# Mutating a minibinder against a Pariacacavirus protein

The target was the ribonuclease H-like domain protein from Pariacacavirus.

Target sequence: MITILAIDQSMTGSGVCVLEHMPHAGGGIGPSEITHIEVIRTSKVLDDFVLDTHARASFIGKRLVEIIEMTKPDFIVFETPSLASKGNATRTLPMLLGSLLAQMKDYLAKEDVKLFTVPPTSLKKFATGKGNCDKDAMVEAIREHDTEYYEGLIAIPKSKGRYDLADAYWLSQWVLHNELD

Starting binder sequence: MLGLLYALYEEFMKGAGENMKKTAKELLKKFEERIAKAKTPEEQLEVVERAVRVMRFVANVLEVDDEAERRRR

Co-folded model of the target and the binder:
């Protein structure tokens, strides 16, 4: 059994999707099951930009380390921070990713643990066929791929992590189909 | 199978926050309609099993979020 931990990290809502996969000995993709989902939320807690970013990244990383201890993932995948990000995200997303990787460094040092990052355009092209699709397209593409996940996703208000969980879903599928298939 | 669906709904409502309550009521209506359209007991059971998994999905997202919001205040 192979466990994939997928994170669509952001300061306000980090989508988390844990996928368990049973390799098929005869080739092709074996069965998989999503065993954990979560949205890790933070909001501003300090006036100073650097201290606030550090405090929120520490909170997110602490929760991710707890999830790692519970699920023992073989593969961890993040979205690559985009230079097309707007506002403070241009600075905070690289700072966040760096902080998260540092907090899980001992786990990542294990020989049988692999880390991937996936550019946003690559993820969108994988999910929808278009590298420049919008967030609604990322959600809608799930409908025919995993109807049950889709039904849960659209029941959640947009402000409560719908898009974050859609991207986390596609990150888990990216690893499944590009690194394990 | 409607009785099993209502029992499931009541279980998810224990201690539920406002976001979860609103969402669960909407899901209940949708799954009631699906059970009414199912032609066999096996199909009805599949609808209930789907309802369990979808409500658990939503609870995992909304109950954690509501708890975190209360603690930040």
């Amino acid at each position: 059994m192979i466990t994939i931990l997928a994170i669509d990290q952001s300061m306000t809502g980090s989508g988390v999707c844990v996928l368990e996969h049973m390799p098929h000995a005869g080739g092709g993709i074996g069965p998989s099951e999503i065993t954990h989902i979560e949205v890790i939320r933070t909001s501003k807690v300090l006036d100073d930009f650097v201290l606030d970013t550090h405090a929120r990244a520490s909170f997110i990383g602490k929760r991710l380390v707890e999830i790692i201890e519970m699920t023992k993932p073989d593969f961890i995948v993040f979205e690559t921070p985009s230079l097309a990000s707007k506002g403070n995200a241009t600075r905070t997303l690289p700072m966040l990713l760096g902080s998260l990787l540092a907090q899980m460094k001992d786990y990542l040092a294990k020989e049988d643990v692999k880390l991937f990052t996936v550019p946003p355009t690559s993820l969108k092209k994988f999910a929808t066929g278009k590298g420049n699709c919008d967030k609604d397209a990322m959600v809608e593409a799930i409908r025919e791929h995993d109807t049950e996940y889709y039904e849960g996703l659209i029941a959640i208000p947009k402000s409560k992590g719908r898009y974050d969980l859609a991207d986390a879903y596609w990150l888990s599928q990216w690893v499944l189909h590009n690194e394990l298939d | 199978m409607l009785g099993l669906l209502y029992a499931l709904y009541e279980e998810f409502m224990k201690g539920a926050g406002e976001n979860m309550k609103k969402t669960a009521k909407e899901l209940l209506k949708k799954f009631e309609e699906r059970i009414a359209k199912a032609k066999t007991p096996e199909e009805q059971l599949e609808v209930v099993e789907r309802a369990v998994r979808v409500m658990r999905f939503v609870a995992n997202v909304l109950e954690v979020d509501d708890e975190a919001e209360r603690r930040r205040r």

All structures and binding outcomes here were predicted by a model, not measured.

## F31Y

The candidate carrying F31Y ranked better than the starting design and was kept. In binder helix 2, F31 had only grazed target E151, whereas tyrosine hydrogen-bonded to it. The added hydroxyl probably helped by giving that carboxylate a donor while preserving the ring.

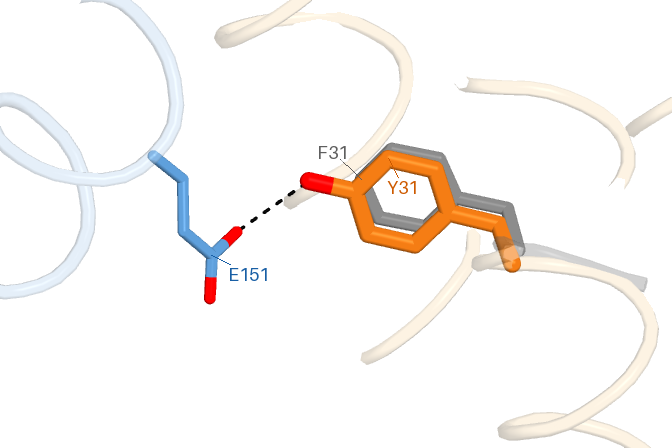
F31Y beside target E151, with the old side chain gray, the new one orange and target residues blue. In every panel, a dashed line is a polar contact in that particular model; only those that persist from model to model count as bonds in the text.

## R34Y/V61K/R72Y

R34Y/V61K/R72Y ranked far worse than the best design so far and was dropped. The model could not place it reliably. Previously, binder R34 had paired with target E151, R72 had made only glancing contacts, and V61 had nestled against target I37, I156 and L165. A charge in that hydrophobic patch was a plausible but unisolated cause.

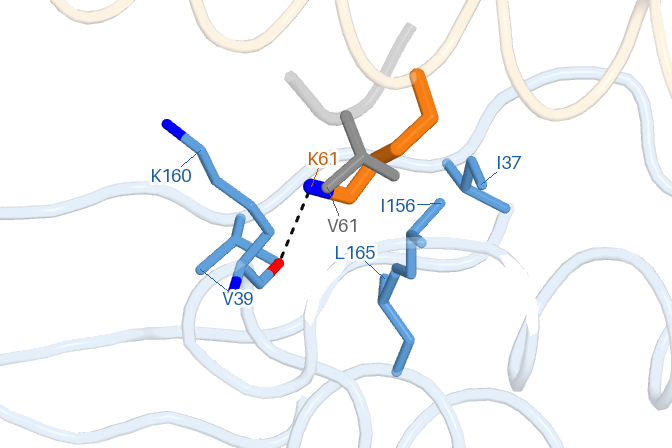
V61K among target I37, V39, I156, K160 and L165.

## E18P/F57M

E18P/F57M left the ranking about level and was not kept. Binder position 18 made no lasting contact either way. In helix 3, methionine retained F57's contacts with target I37, Y149 and G152 but not L153 or L165, suggesting that a flexible hydrophobic chain could replace the ring.

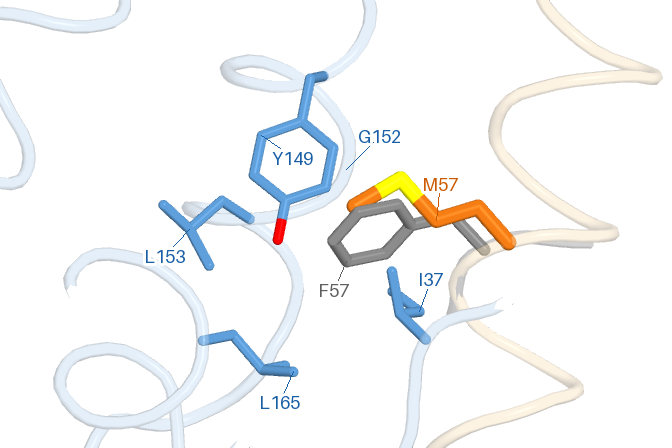
F57M against target I37, Y149, G152, L153 and L165.

## V64K/D65A

By the model, V64K/D65A was more likely to bind, and it became the best design so far. Binder K64 lay against target E38, as valine had, and added a salt bridge despite the nearby positive charge of target R63. D65A gave up salt bridges to target R41 and K160, while binder A68, R71 and R72 gained contacts around target R41 and S43. Neither mutation could be credited alone.

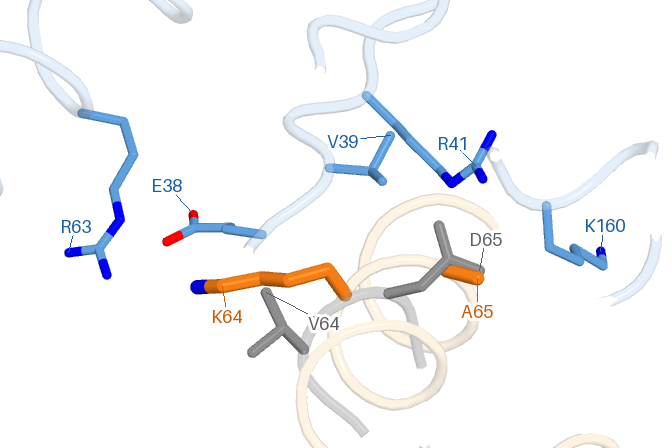
V64K/D65A near target E38, V39, R41, R63 and K160.

## Y31R/A65L/E69W

This candidate, Y31R/A65L/E69W, ranked far worse and was discarded. No dependable complex was predicted. The mutations removed the tyrosine bonded to target E151 and the glutamate paired with target K160, and added bulk near target R41. Any of these could have hurt.

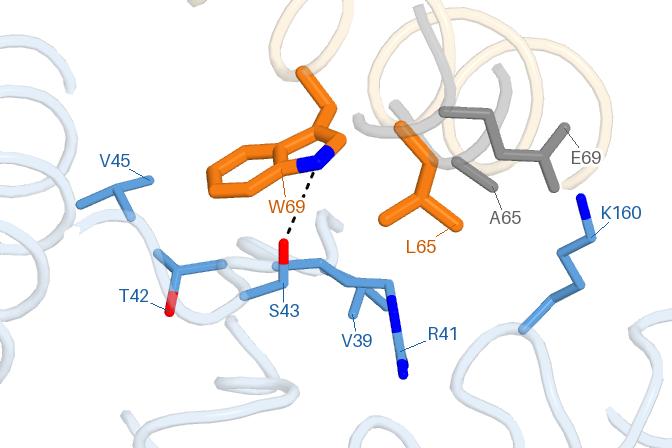
A65L/E69W near target V39, R41, S43 and K160.

## E18P

Alone, E18P made no appreciable difference to the ranking and was left out. Neither side chain at this helix 2 position engaged the target steadily, which may explain the indifference.

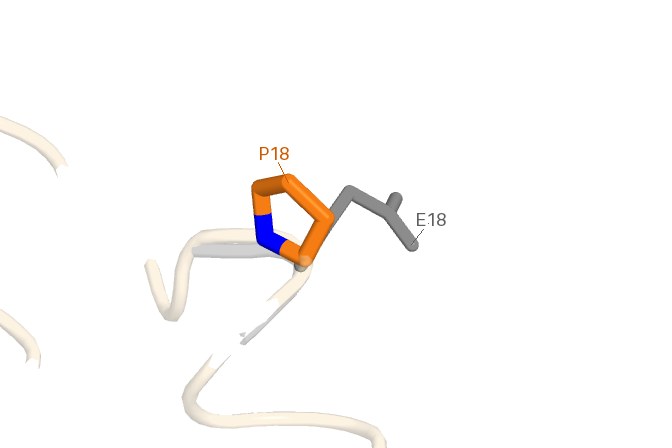
E18P, with no target residue close enough to draw.

## Y31L/L62M

Y31L/L62M made binding far less likely, by the model, and was rejected. Binder M62 still rested on target K160, but L31 could not hydrogen-bond to target E151, and binder L27 lost contact with target A155. Given the earlier gain from F31Y, position 31 seemed the likelier cause.

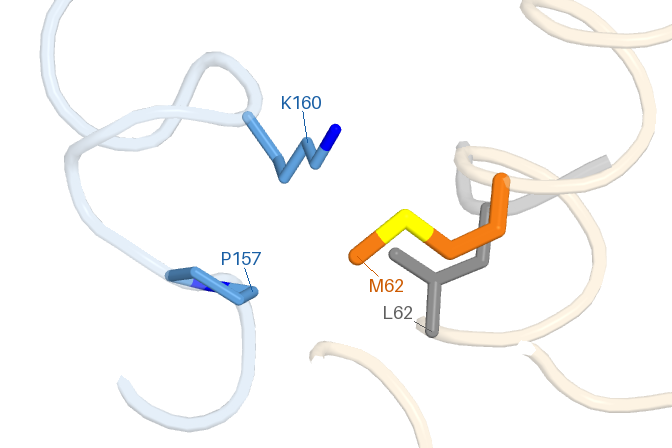
L62M beside target P157 and K160.

## F57M/N60K

With F57M/N60K the design ranked better, and both mutations were carried forward. Binder N60 had merely brushed target I37; the longer lysine lay against target H36 and hydrogen-bonded to it. M57 covered less of the target's hydrophobic patch than phenylalanine had. Because F57M had appeared neutral in an earlier background, N60K probably supplied the gain.

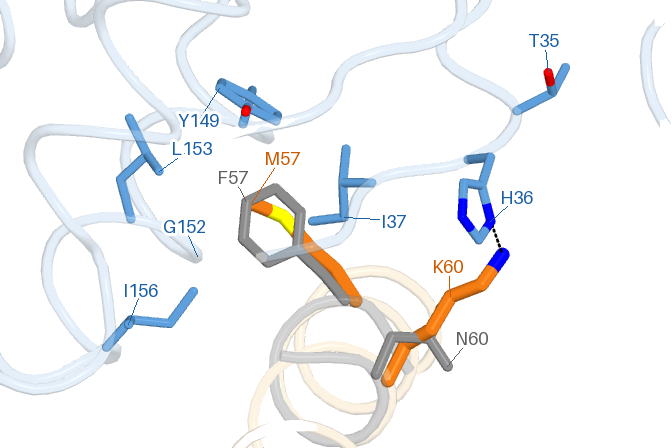
F57M/N60K with target T35, H36, I37, Y149, G152, L153 and I156.

## L62F/E69H

L62F/E69H ranked far worse and was set aside. Binder F62 reached target P157 as well as K160, but H69 lost the salt bridge to that lysine, and contacts with target R41 were reshuffled. The extra packing may have failed to offset the lost charge pair, or the ring may itself have fitted poorly.

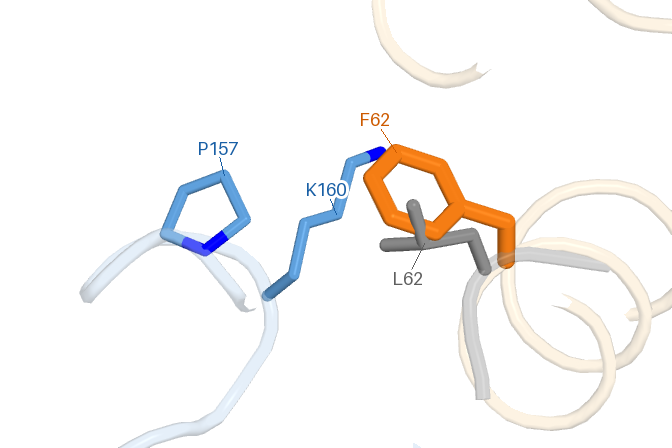
L62F against target P157 and K160.

## K25E

The charge reversal K25E ranked about the same as the best design so far and was not adopted. This helix 2 position had no stable target partner with either charge.

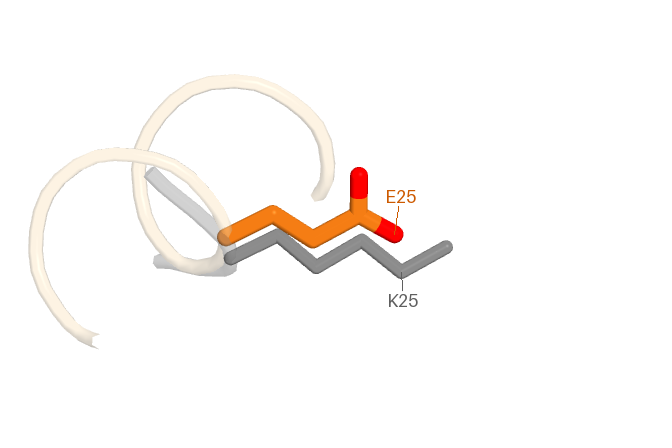
K25E, with no target residue near enough to appear.

## R50F/M55F

By the model, R50F/M55F was about as likely to bind, so the design stayed unchanged. Binder R50's salt bridges to target E148 and E151 gave way to ring packing against both and T147, while position 55 stayed off the interface. That packing, or a new salt bridge from binder K30 to target E151, may have compensated.

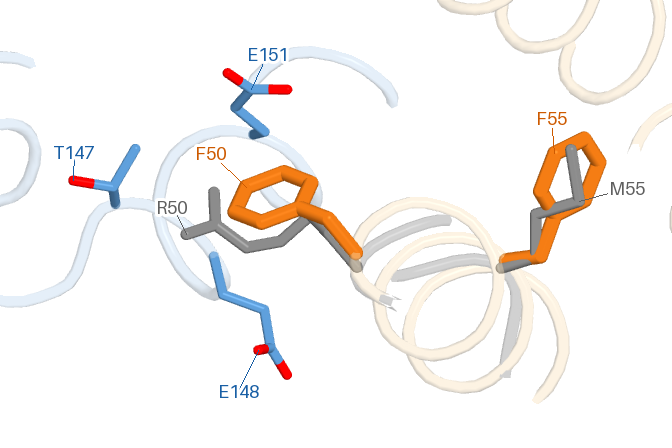
R50F/M55F with target T147, E148 and E151.

## N19P/R53Y

N19P/R53Y ranked worse and was dropped. Binder Y53 leaned on target E148 and Y149 but lacked arginine's salt bridge to E148. Position 19 only skimmed target K160 before and after. Either the lost charge or proline's strain on helix 2 could have been responsible.

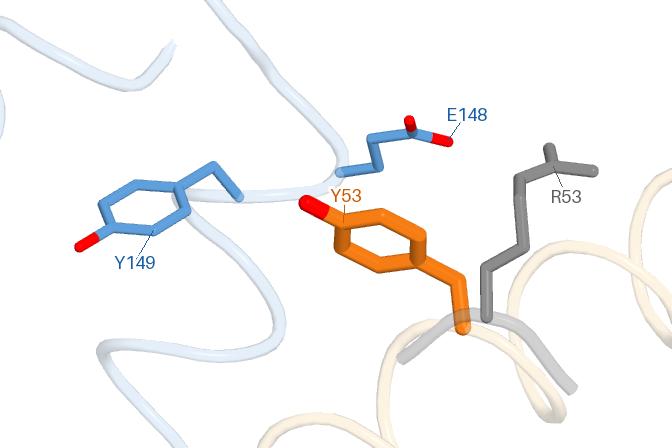
R53Y beside target E148 and Y149.

## L27K/K60F

The model judged L27K/K60F far less likely to bind, and it was discarded. Binder position 27 moved from target A155 to I154, and F60 touched target H36 and E38 without lysine's hydrogen bond. The binder shifted, breaking the bonds from its Y31 and R34 to target E151. Losing these helix 2 anchors plausibly outweighed the salt bridges formed elsewhere.

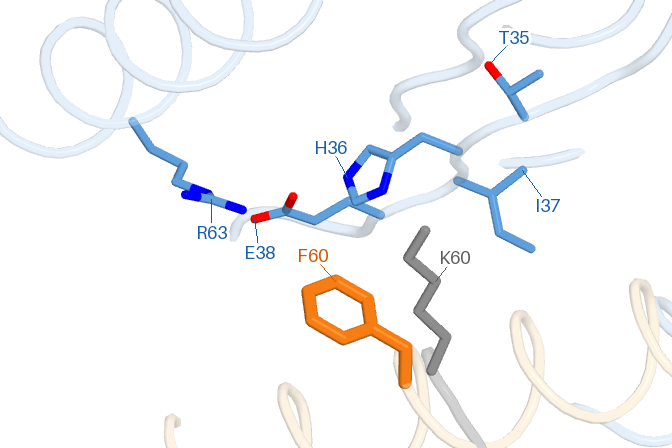
K60F near target T35, H36, I37, E38 and R63.

## L8I/T23A/A68E

L8I/T23A/A68E ranked better and became the best design so far. Binder A68 had simply touched target R41, whereas glutamate formed a salt bridge with it. Binder A23 kept threonine's contact with target A155, and position 8, in helix 1, remained off the interface. Binder K60 and K64 gained hydrogen bonds to the backbone of target T35 and V39, and L62 reached target P157. The new charge pair was an attractive explanation, but no mutation was tested alone.

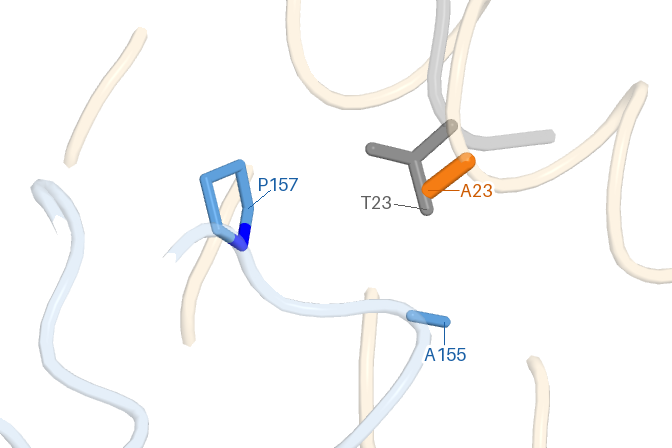
T23A near target A155 and P157.

## A23M/R50N

A23M/R50N ranked far worse and was rejected. The short, neutral N50 still touched target E148 but lost the salt bridges to E148 and E151. Binder M23 stayed on target A155, while K60 and L62 let go of target T35 and P157. Since F50 had been tolerated, lost charge seemed an incomplete explanation; reduced packing at 50 or crowding at 23 may have contributed.

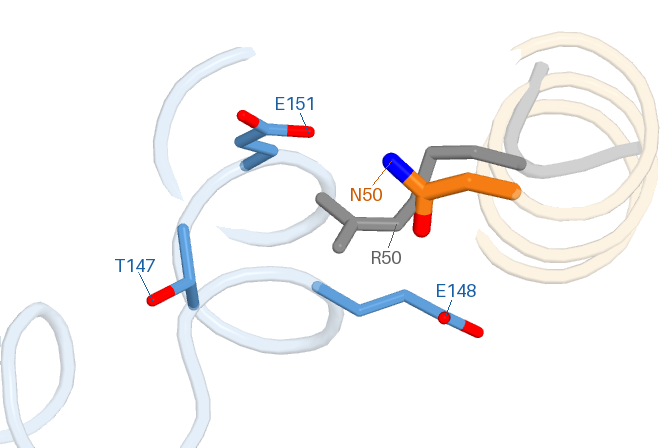
R50N facing target T147, E148 and E151.

## K30V

K30V left the ranking essentially unchanged and was not kept. In binder helix 2, lysine had only brushed target I154 and valine made no persistent contact, so little appeared to be at stake.

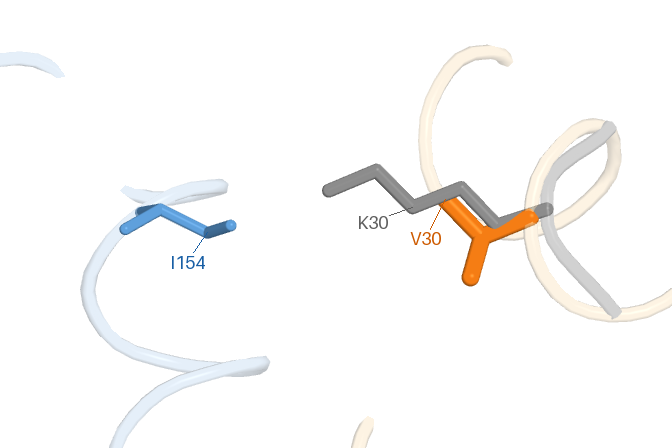
K30V near target I154.

## R53H

R53H ranked about level with the best design so far and was not adopted. Histidine stayed against target E148 and replaced the salt bridge with a hydrogen bond, while binder K60 lost its bond to target T35. A polar partner for E148 apparently sufficed here.

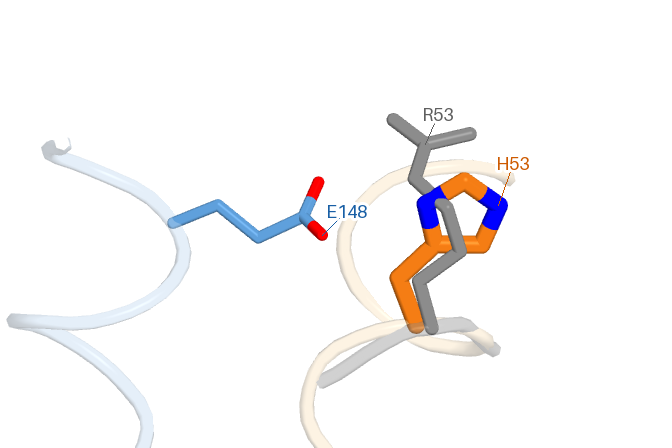
R53H beside target E148.

## The resulting design

The best design overall carried L8I/T23A/F31Y/F57M/N60K/V64K/D65A/A68E. It ranked far better than the start, and its interface was predicted with confidence.

Its sequence: MLGLLYAIYEEFMKGAGENMKKAAKELLKKYEERIAKAKTPEEQLEVVERAVRVMRMVAKVLEKADEEERRRR

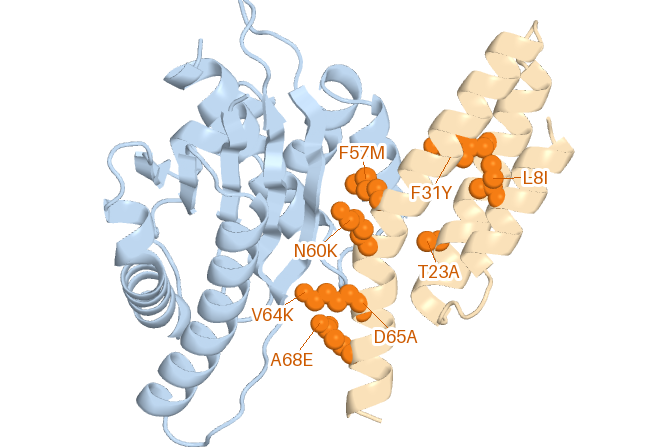
The whole complex, with the target pale blue, the binder pale orange and side chains that differ from the start as orange spheres.

## What this target wants from a binder

The predictions favored a hydrophobic center on binder helix 3. Methionine or phenylalanine at 57, with V58 and V61, covered the patch formed by target I37, Y149, G152, L153, I156 and L165. Binder L62 lay on target P157 and K160, and A23 and L27 from helix 2 met target A155.

Around that center, they favored complementary polar groups. Target E148 and E151 were met by binder Y31, the only improvement isolated to a single mutation, and by arginines at 34, 50 and 53. Histidine was tolerated at 53, as was phenylalanine at 50 alongside M55F. Binder lysines at 60 and 64 suited the target strand from T35 to V39, and glutamates at 68 and 69 paired with target R41 and K160.

The predictions disfavored candidates that put lysine at hydrophobic positions 27 or 61, replaced Y31 or E69, or combined a larger residue 23 with a short residue 50. N19P/R53Y carried a smaller penalty. All these warnings came from combined mutations, so individual blame remained uncertain. Single mutations at the peripheral binder positions 18, 25 and 30 offered no predicted benefit.